Client: The target is a response regulator receiver protein from Acidocella, possibly just one domain: MAESRPLVLVHSDEEPVGQALRFALALEGVEVGLCASGSALLARRDLSLAVCLVLRHAPPQLDGCALAALVRQAGVAARVLLLAPSLSPQMQAQARAAGVWLVLETPVQGDVLVETIVACVPGRRDYVESLKEQTG

The starting binder is a nanobody, numbered sequentially rather than by an antibody scheme: QVQLQESGGGLVQPGGSLRLSCAASGTDDPIIDMGWYRQAPGKERELVASITLFGRTKYAESVEGRFTISRDNVKNTLYLQMNSLKPEDTAMYYCRDNIRKSWGQGTQVTVSS

Backbone model:
């Protein structure tokens, strides 16, 4: 990421939610590419430039863990954030095995999602770490 | 797998103070949304305070103005400063990673004369 805002690709099938996320992340200096499907995300010519991928998991129709594994097989270095309808130890273990960085249970509060995505961005962790000591 | 370890509980007189700590391990990344919960005997576990990565806090009405939640990014540690303690604050206090839904084992706070 040498010449522009960090890129995050988001699998979103709900247009207003995806647009709201893009606007919120633009305020944090993060560019968002919205993808209607996992195959559209994998087909992006800028996939290797992304620093974070936000994937949906809703089996059996959407296997986000399988998509994450495909991303890893393709050598993409982006951190994978998985949105899933429920969390169980088994589901979290499956996600970890597929190379998922973090699983968020849906519905996710917007501020938590934005903060989590910013935490994926290289260099932003130092800024975020300094903010933690100001509150309380 | 994130592991949470609470400390700092104890016996204190009404009006006293305690500082609880929760050390998080098993991850190199900051925990995004963390909280303190408490459970008194015969009651349900309730939220006391929470803090997000960007420092947004929530407090139960019963503790607002008396308790302060904070976090230390370097130590990956969550704190609860409890001032002006009352007998009704007596409870087992638990730390939670609100994203992973992971709990610590708890630390007892007892407020009595």
């Amino acid at each position: 990421m040498a010449e522009s805002r960090p890129l995050v690709l988001v699998h979103s099938d709900e247009e207003p939610v995806g647009q709201a996320l893009r606007f919120a992340l633009a305020l944090e200096g993060v560019e968002v590419g919205l993808c209607a499907s996992g195959s559209a995300l994998l087909a992006r010519r800028d996939l290797s430039l992304a620093v974070c991928l936000v994937l949906r998991h809703a089996p059996p129709q959407l296997d986000g863990c399988a998509l994450a594994a495909l991303v890893r097989q393709a050598g993409v270095a982006a951190r994978v954030l998985l949105l899933a309808p429920s969390l169980s130890p088994q589901m979290q273990a499956q996600a970890r095995a597929a190379g998922v960085w973090l699983v968020l249970e849906t519905p996710v509060q917007g501020d938590v999602l934005v903060e989590t995505i910013v935490a994926c961005v290289p260099g932003r962790r130092d800024y975020v770490e300094s903010l933690k000591e100001q509150t309380g | 797998q994130v592991q949470l370890q609470e400390s700092g509980g104890g016996l204190v007189q009404p009006g006293g103070s305690l500082r609880l700590s929760c050390a998080a391990s098993g991850t190199d990344d900051p925990i995004i949304d963390m909280g303190w919960y408490r459970q008194a005997p015969g009651k349900e576990r309730e939220l006391v305070a929470s803090i997000t990565l960007f420092g947004r806090t929530k407090y139960a009405e019963s503790v607002e103005g008396r308790f302060t939640i904070s976090r230390d990014n370097v130590k990956n540690t969550l704190y609860l400063q409890m001032n002006s303690l009352k007998p009704e604050d007596t409870a087992m206090y638990y730390c939670r990673d609100n994203i992973r839904k992971s709990w610590g084992q708890g630390t007892q706070v007892t407020v009595s004369s």

How does it sit?

Consultant: Every structure and outcome here is computed, with no binding measured. The binder's CDR2 gathers around the target's helical Glu115. CDR1 reaches target Arg79, Trp101 and Thr116, while CDR3 lies against a target strand carrying Leu102, Leu104 and Glu105. This design is our first reference.

Client: What does F54Q do?

Consultant: The calculation strongly disfavors it. In CDR2, Phe54 lies against target Glu115, Val118 and Val128, its backbone hydrogen-bonding to Glu115. With glutamine, the binder cannot be placed reliably. A polar amide probably suits those valines poorly.

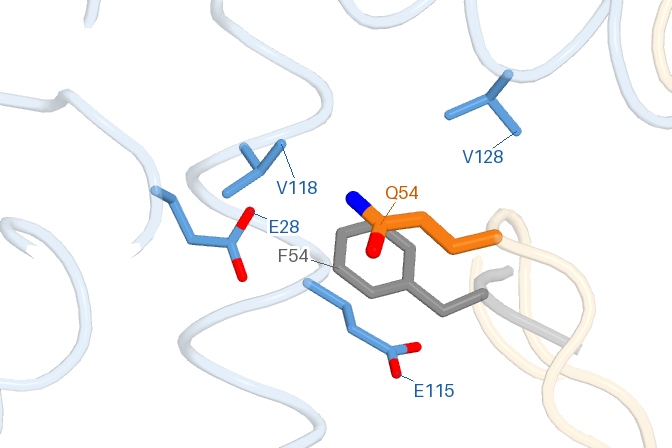
F54Q near target Glu115, Val118 and Val128, with the old side chain gray, the new one orange and target residues blue. Dashes in these pictures mark polar contacts in a single prediction; the text counts only contacts that most of the models share.

Client: And P30V?

Consultant: Predicted binding is essentially unchanged. Pro30 in CDR1 has no consistent partner, and valine meets target Arg125 without evident benefit. The reference stays.

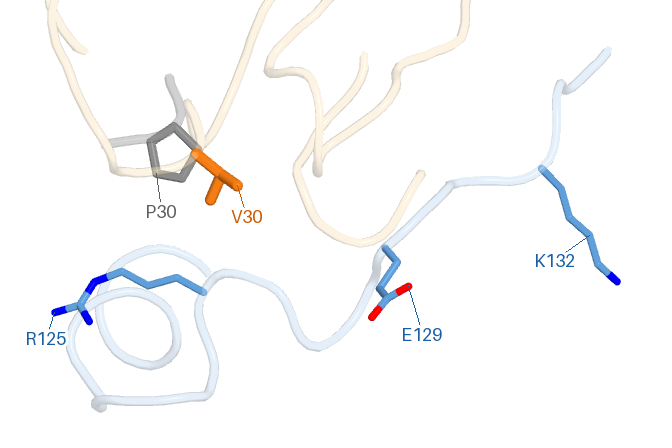
P30V with target Arg125, Glu129 and Lys132.

Client: How about D33N/I99E/R100F?

Consultant: The modelled interface deteriorates sharply. Asp33 in CDR1 originally grazes target Val112; in CDR3, Ile99 contacts target Leu102 and Leu104, and Arg100 contacts Leu102. The variant has no dependable placement. Putting glutamate against leucines may be costly, but the edits cannot be separated.

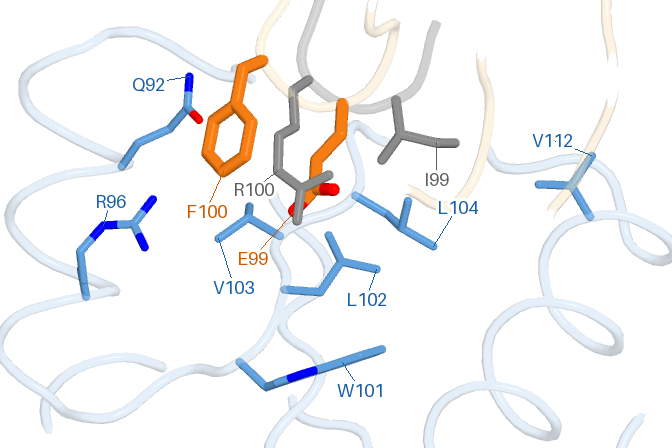
I99E/R100F near target Leu102 and Leu104.

Client: What happens with P30V/T52S/G55Y?

Consultant: The calculation favors it, making it the new reference. In CDR2, Gly55 has no stable contact, whereas Tyr55 rests against target Glu129 and Lys132, hydrogen-bonds to Glu129 and makes a backbone hydrogen bond with Thr135. Ser52 keeps threonine's hydrogen bond to target Glu115, and Val30 has no regular partner. Binder Leu53 and Phe54 also gain target Ala119 and Leu131, respectively. Tyrosine is a plausible contributor, though this design doesn't isolate it.

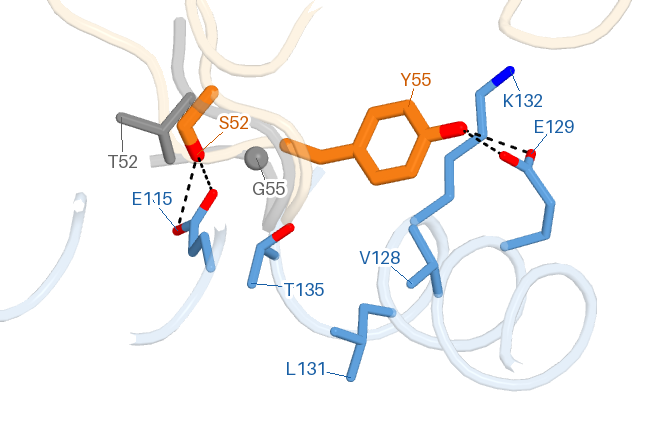
G55Y/T52S with target Glu115, Glu129, Lys132 and Thr135.

Client: What about D29F?

Consultant: It is predicted to improve binding and is carried forward. Asp29 in CDR1 forms a salt bridge with target Arg79 and hydrogen-bonds to Trp101. Phe29 only brushes Trp101, but binder Asp28 takes over the bridge and makes a backbone hydrogen bond with Trp101, which Val30 now contacts too. The gain seems to come from the loop rearranging.

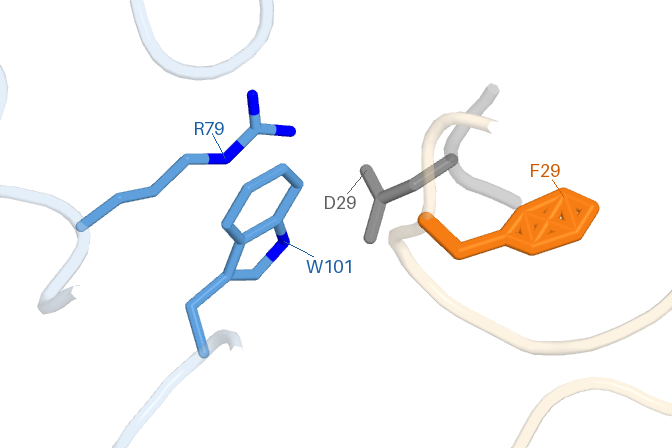
D29F beside target Arg79 and Trp101.

Client: How does F54L fare?

Consultant: It is predicted to impair binding severely. The reference's Phe54 nestles among target Glu28, Glu115, Val118 and Leu131; with leucine, the binding position becomes uncertain. Together with the glutamine result, this suggests the site needs the ring's size and shape as well as hydrophobicity.

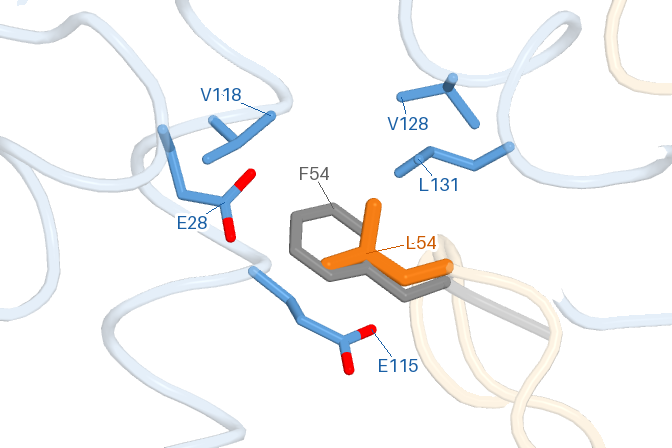
F54L among target Glu28, Glu115, Val118 and Leu131.

Client: And D28E?

Consultant: The modelled interface deteriorates greatly. Like aspartate, the binder's Glu28 pairs with target Arg79 and hydrogen-bonds to Trp101, and it also leans on that ring. However, binder Val30 loses Trp101, and Tyr55 loses its packing against target Glu129. The longer side chain may shift the binder, though these changes hardly explain so large a drop.

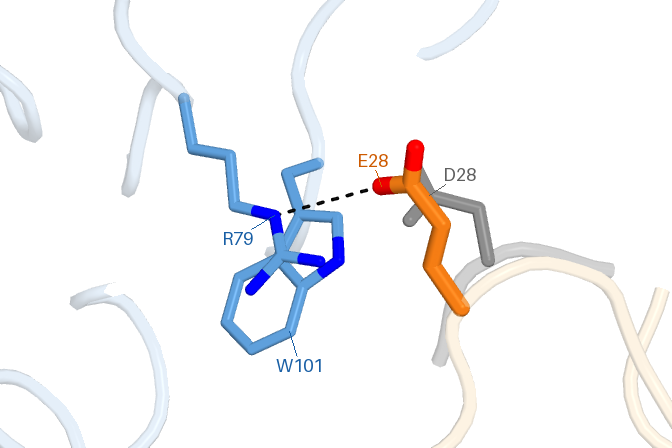
D28E beside target Arg79 and Trp101.

Client: What comes of L53F/F54L/K101R?

Consultant: This design is heavily disfavored by the calculation. In the reference, Leu53 contacts target Glu115, Ala119 and Val128, Phe54 occupies its pocket, and CDR3's Lys101 touches target Leu87 and forms a salt bridge with Glu105. No reliable arrangement emerges for the variant. F54L alone is similarly damaging, so the other edits cannot be judged.

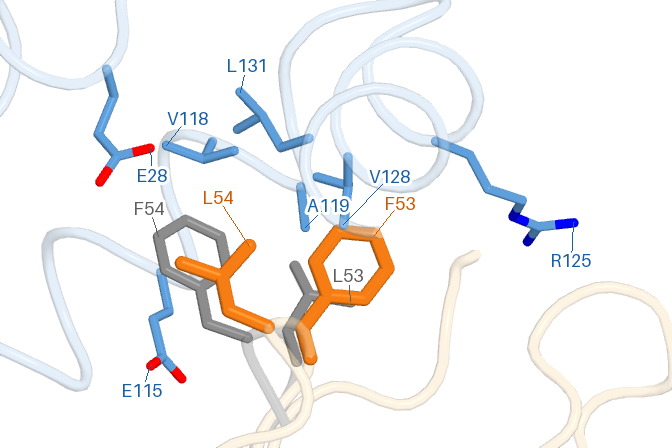
F54L/L53F near target Glu115, Val118, Ala119 and Val128.

Client: What does I32L do?

Consultant: The calculation disfavors it by a wide margin. Ile32 in CDR1 sits against target Thr116 and Ala119, while leucine only skims those and Leu102. Despite some new contacts elsewhere, binder Val30 loses Ala119, and Phe54 loses target Glu28 and its backbone hydrogen bond to Glu115. Isoleucine's branching close to the backbone probably fits this helix better.

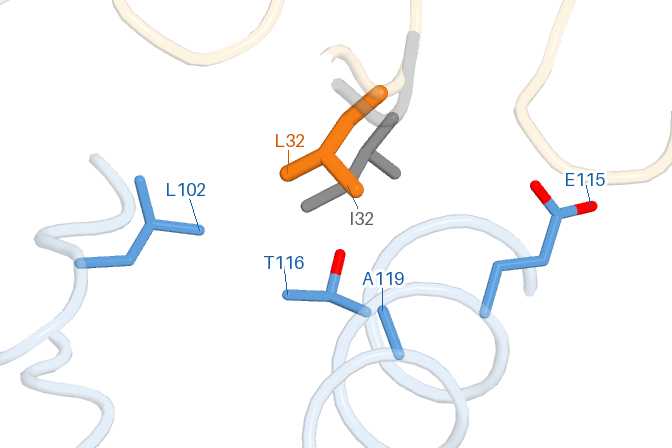
I32L with target Leu102, Thr116 and Ala119.

Client: How about Y55D?

Consultant: It is predicted to impair binding greatly. Tyr55 covers target Val128, Glu129 and Lys132 and hydrogen-bonds to Glu129. Aspartate leaves the binder's placement unresolved, perhaps because it removes the ring and brings negative charge near Glu129.

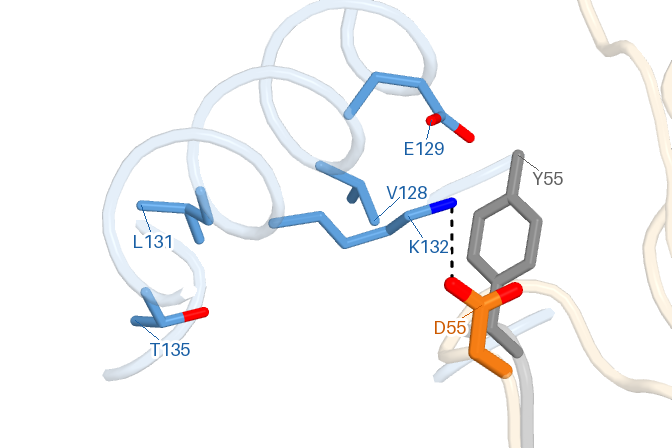
Y55D near target Val128, Glu129 and Lys132.

Client: And S52D/L53Y/F54L?

Consultant: The modelled interface deteriorates badly. In the reference, all three positions hydrogen-bond to target Glu115, through the backbone for Leu53 and Phe54; the variant yields no trustworthy complex. Asp52 might repel Glu115, but F54L could account for the drop by itself.

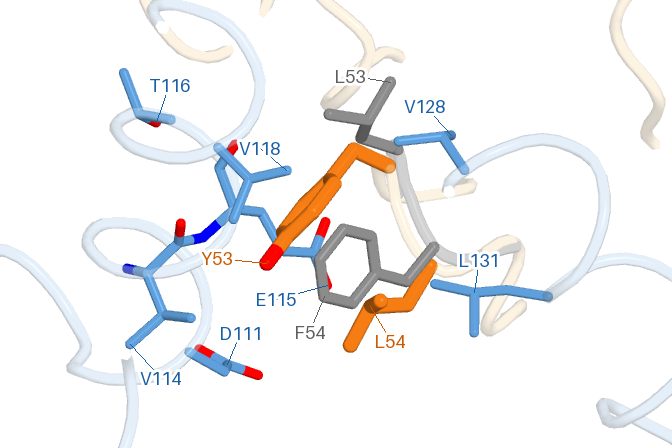
L53Y/F54L laid onto the earlier design's pose, near target Glu115, Val118 and Val128.

Client: What about I99Y?

Consultant: The calculation strongly disfavors it. Ile99 sits against target Leu102 and Leu104, and with tyrosine no clear binding position is found. This hydrophobic patch may lack room for a long ring with a polar tip.

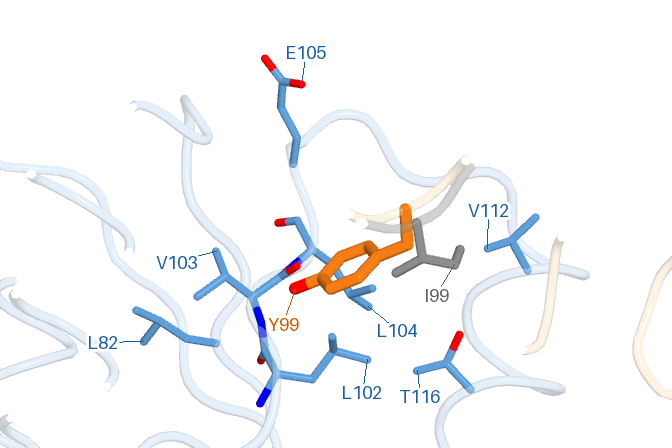
I99Y laid onto the earlier design's pose, near target Leu102 and Leu104.

Client: How does L53V fare?

Consultant: It is predicted to impair binding substantially. Leu53 spans target Glu115, Ala119 and Val128, whereas the valine variant cannot be positioned with confidence. Valine may be too short to bridge those helices.

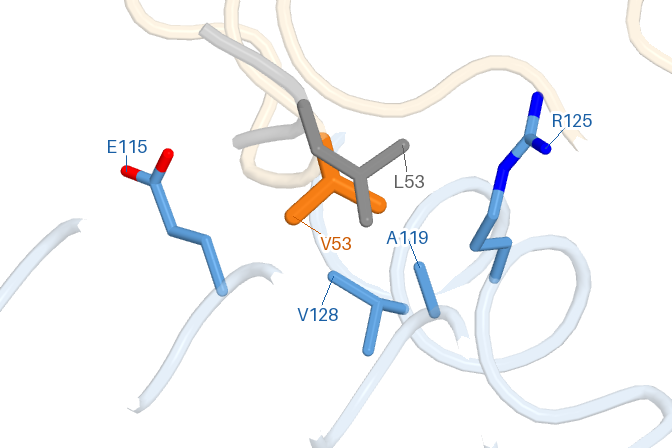
L53V with target Glu115, Ala119 and Val128.

Client: And D33L?

Consultant: The modelled interface improves, and this becomes the reference. Leucine, like aspartate, only grazes target Val112, while binder Ile32 gains a contact with target Glu115. Removing a charge beside a hydrophobic residue may help, but the contacts explain little.

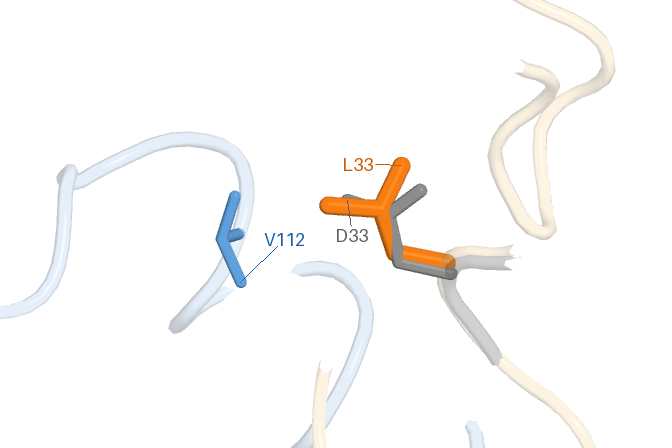
D33L beside target Val112.

Client: What does L53Y do?

Consultant: It is favored by the calculation and is kept. Tyr53 retains leucine's backbone hydrogen bond to target Glu115 and its contacts with Ala119 and Val128, and adds Val118, although binder Ile32 loses Glu115. The larger side chain probably fills the space better. Its earlier showing alongside S52D/F54L was therefore a poor guide to its own effect.

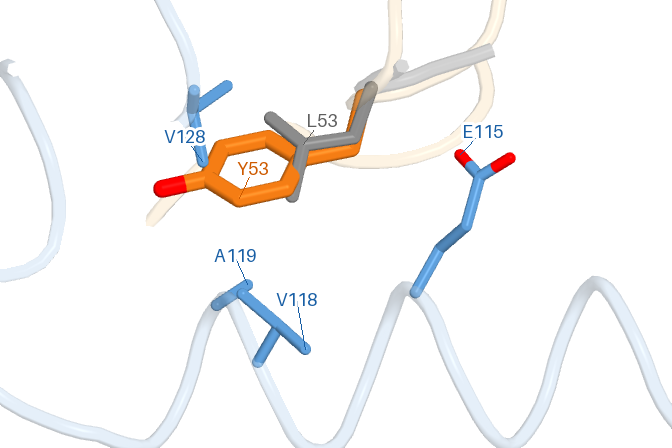
L53Y with target Glu115, Val118, Ala119 and Val128.

Client: Which design is best overall?

Consultant: That one, carrying D29F/P30V/D33L/T52S/L53Y/G55Y. It is confidently modelled and predicted to bind far better than the start.

Its sequence is: QVQLQESGGGLVQPGGSLRLSCAASGTDFVIILMGWYRQAPGKERELVASISYFYRTKYAESVEGRFTISRDNVKNTLYLQMNSLKPEDTAMYYCRDNIRKSWGQGTQVTVSS

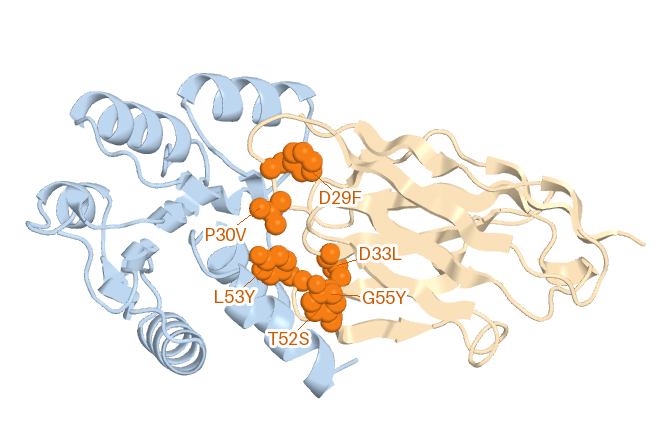
The final complex, with the target pale blue, the binder pale orange and side chains differing from the start as orange spheres.

Client: So what does this target want from a binder?

Consultant: The predictions favor an aromatic CDR2 against its helices: Tyr53 over target Val118, Ala119 and Val128, Phe54 against Val118 and Leu131, and Tyr55 along Glu129 and Lys132. Around target Glu115, the favored design offers backbone hydrogen bonds, a hydroxyl at binder position 52 and positive charge from Arg56.

In CDR1, the predictions favor the short acid Asp28 for target Arg79, Ile32 against Thr116 and Ala119, and hydrophobic residues over aspartate at positions 29 and 33. In CDR3, they keep Ile99 on the target's leucines and Lys101 paired with Glu105.

They argue against smaller side chains at binder positions 53 and 54, aspartate at 55 and tyrosine at 99. Even the conservative swaps D28E and I32L are strongly disfavored, suggesting that shape matters here as much as chemical class.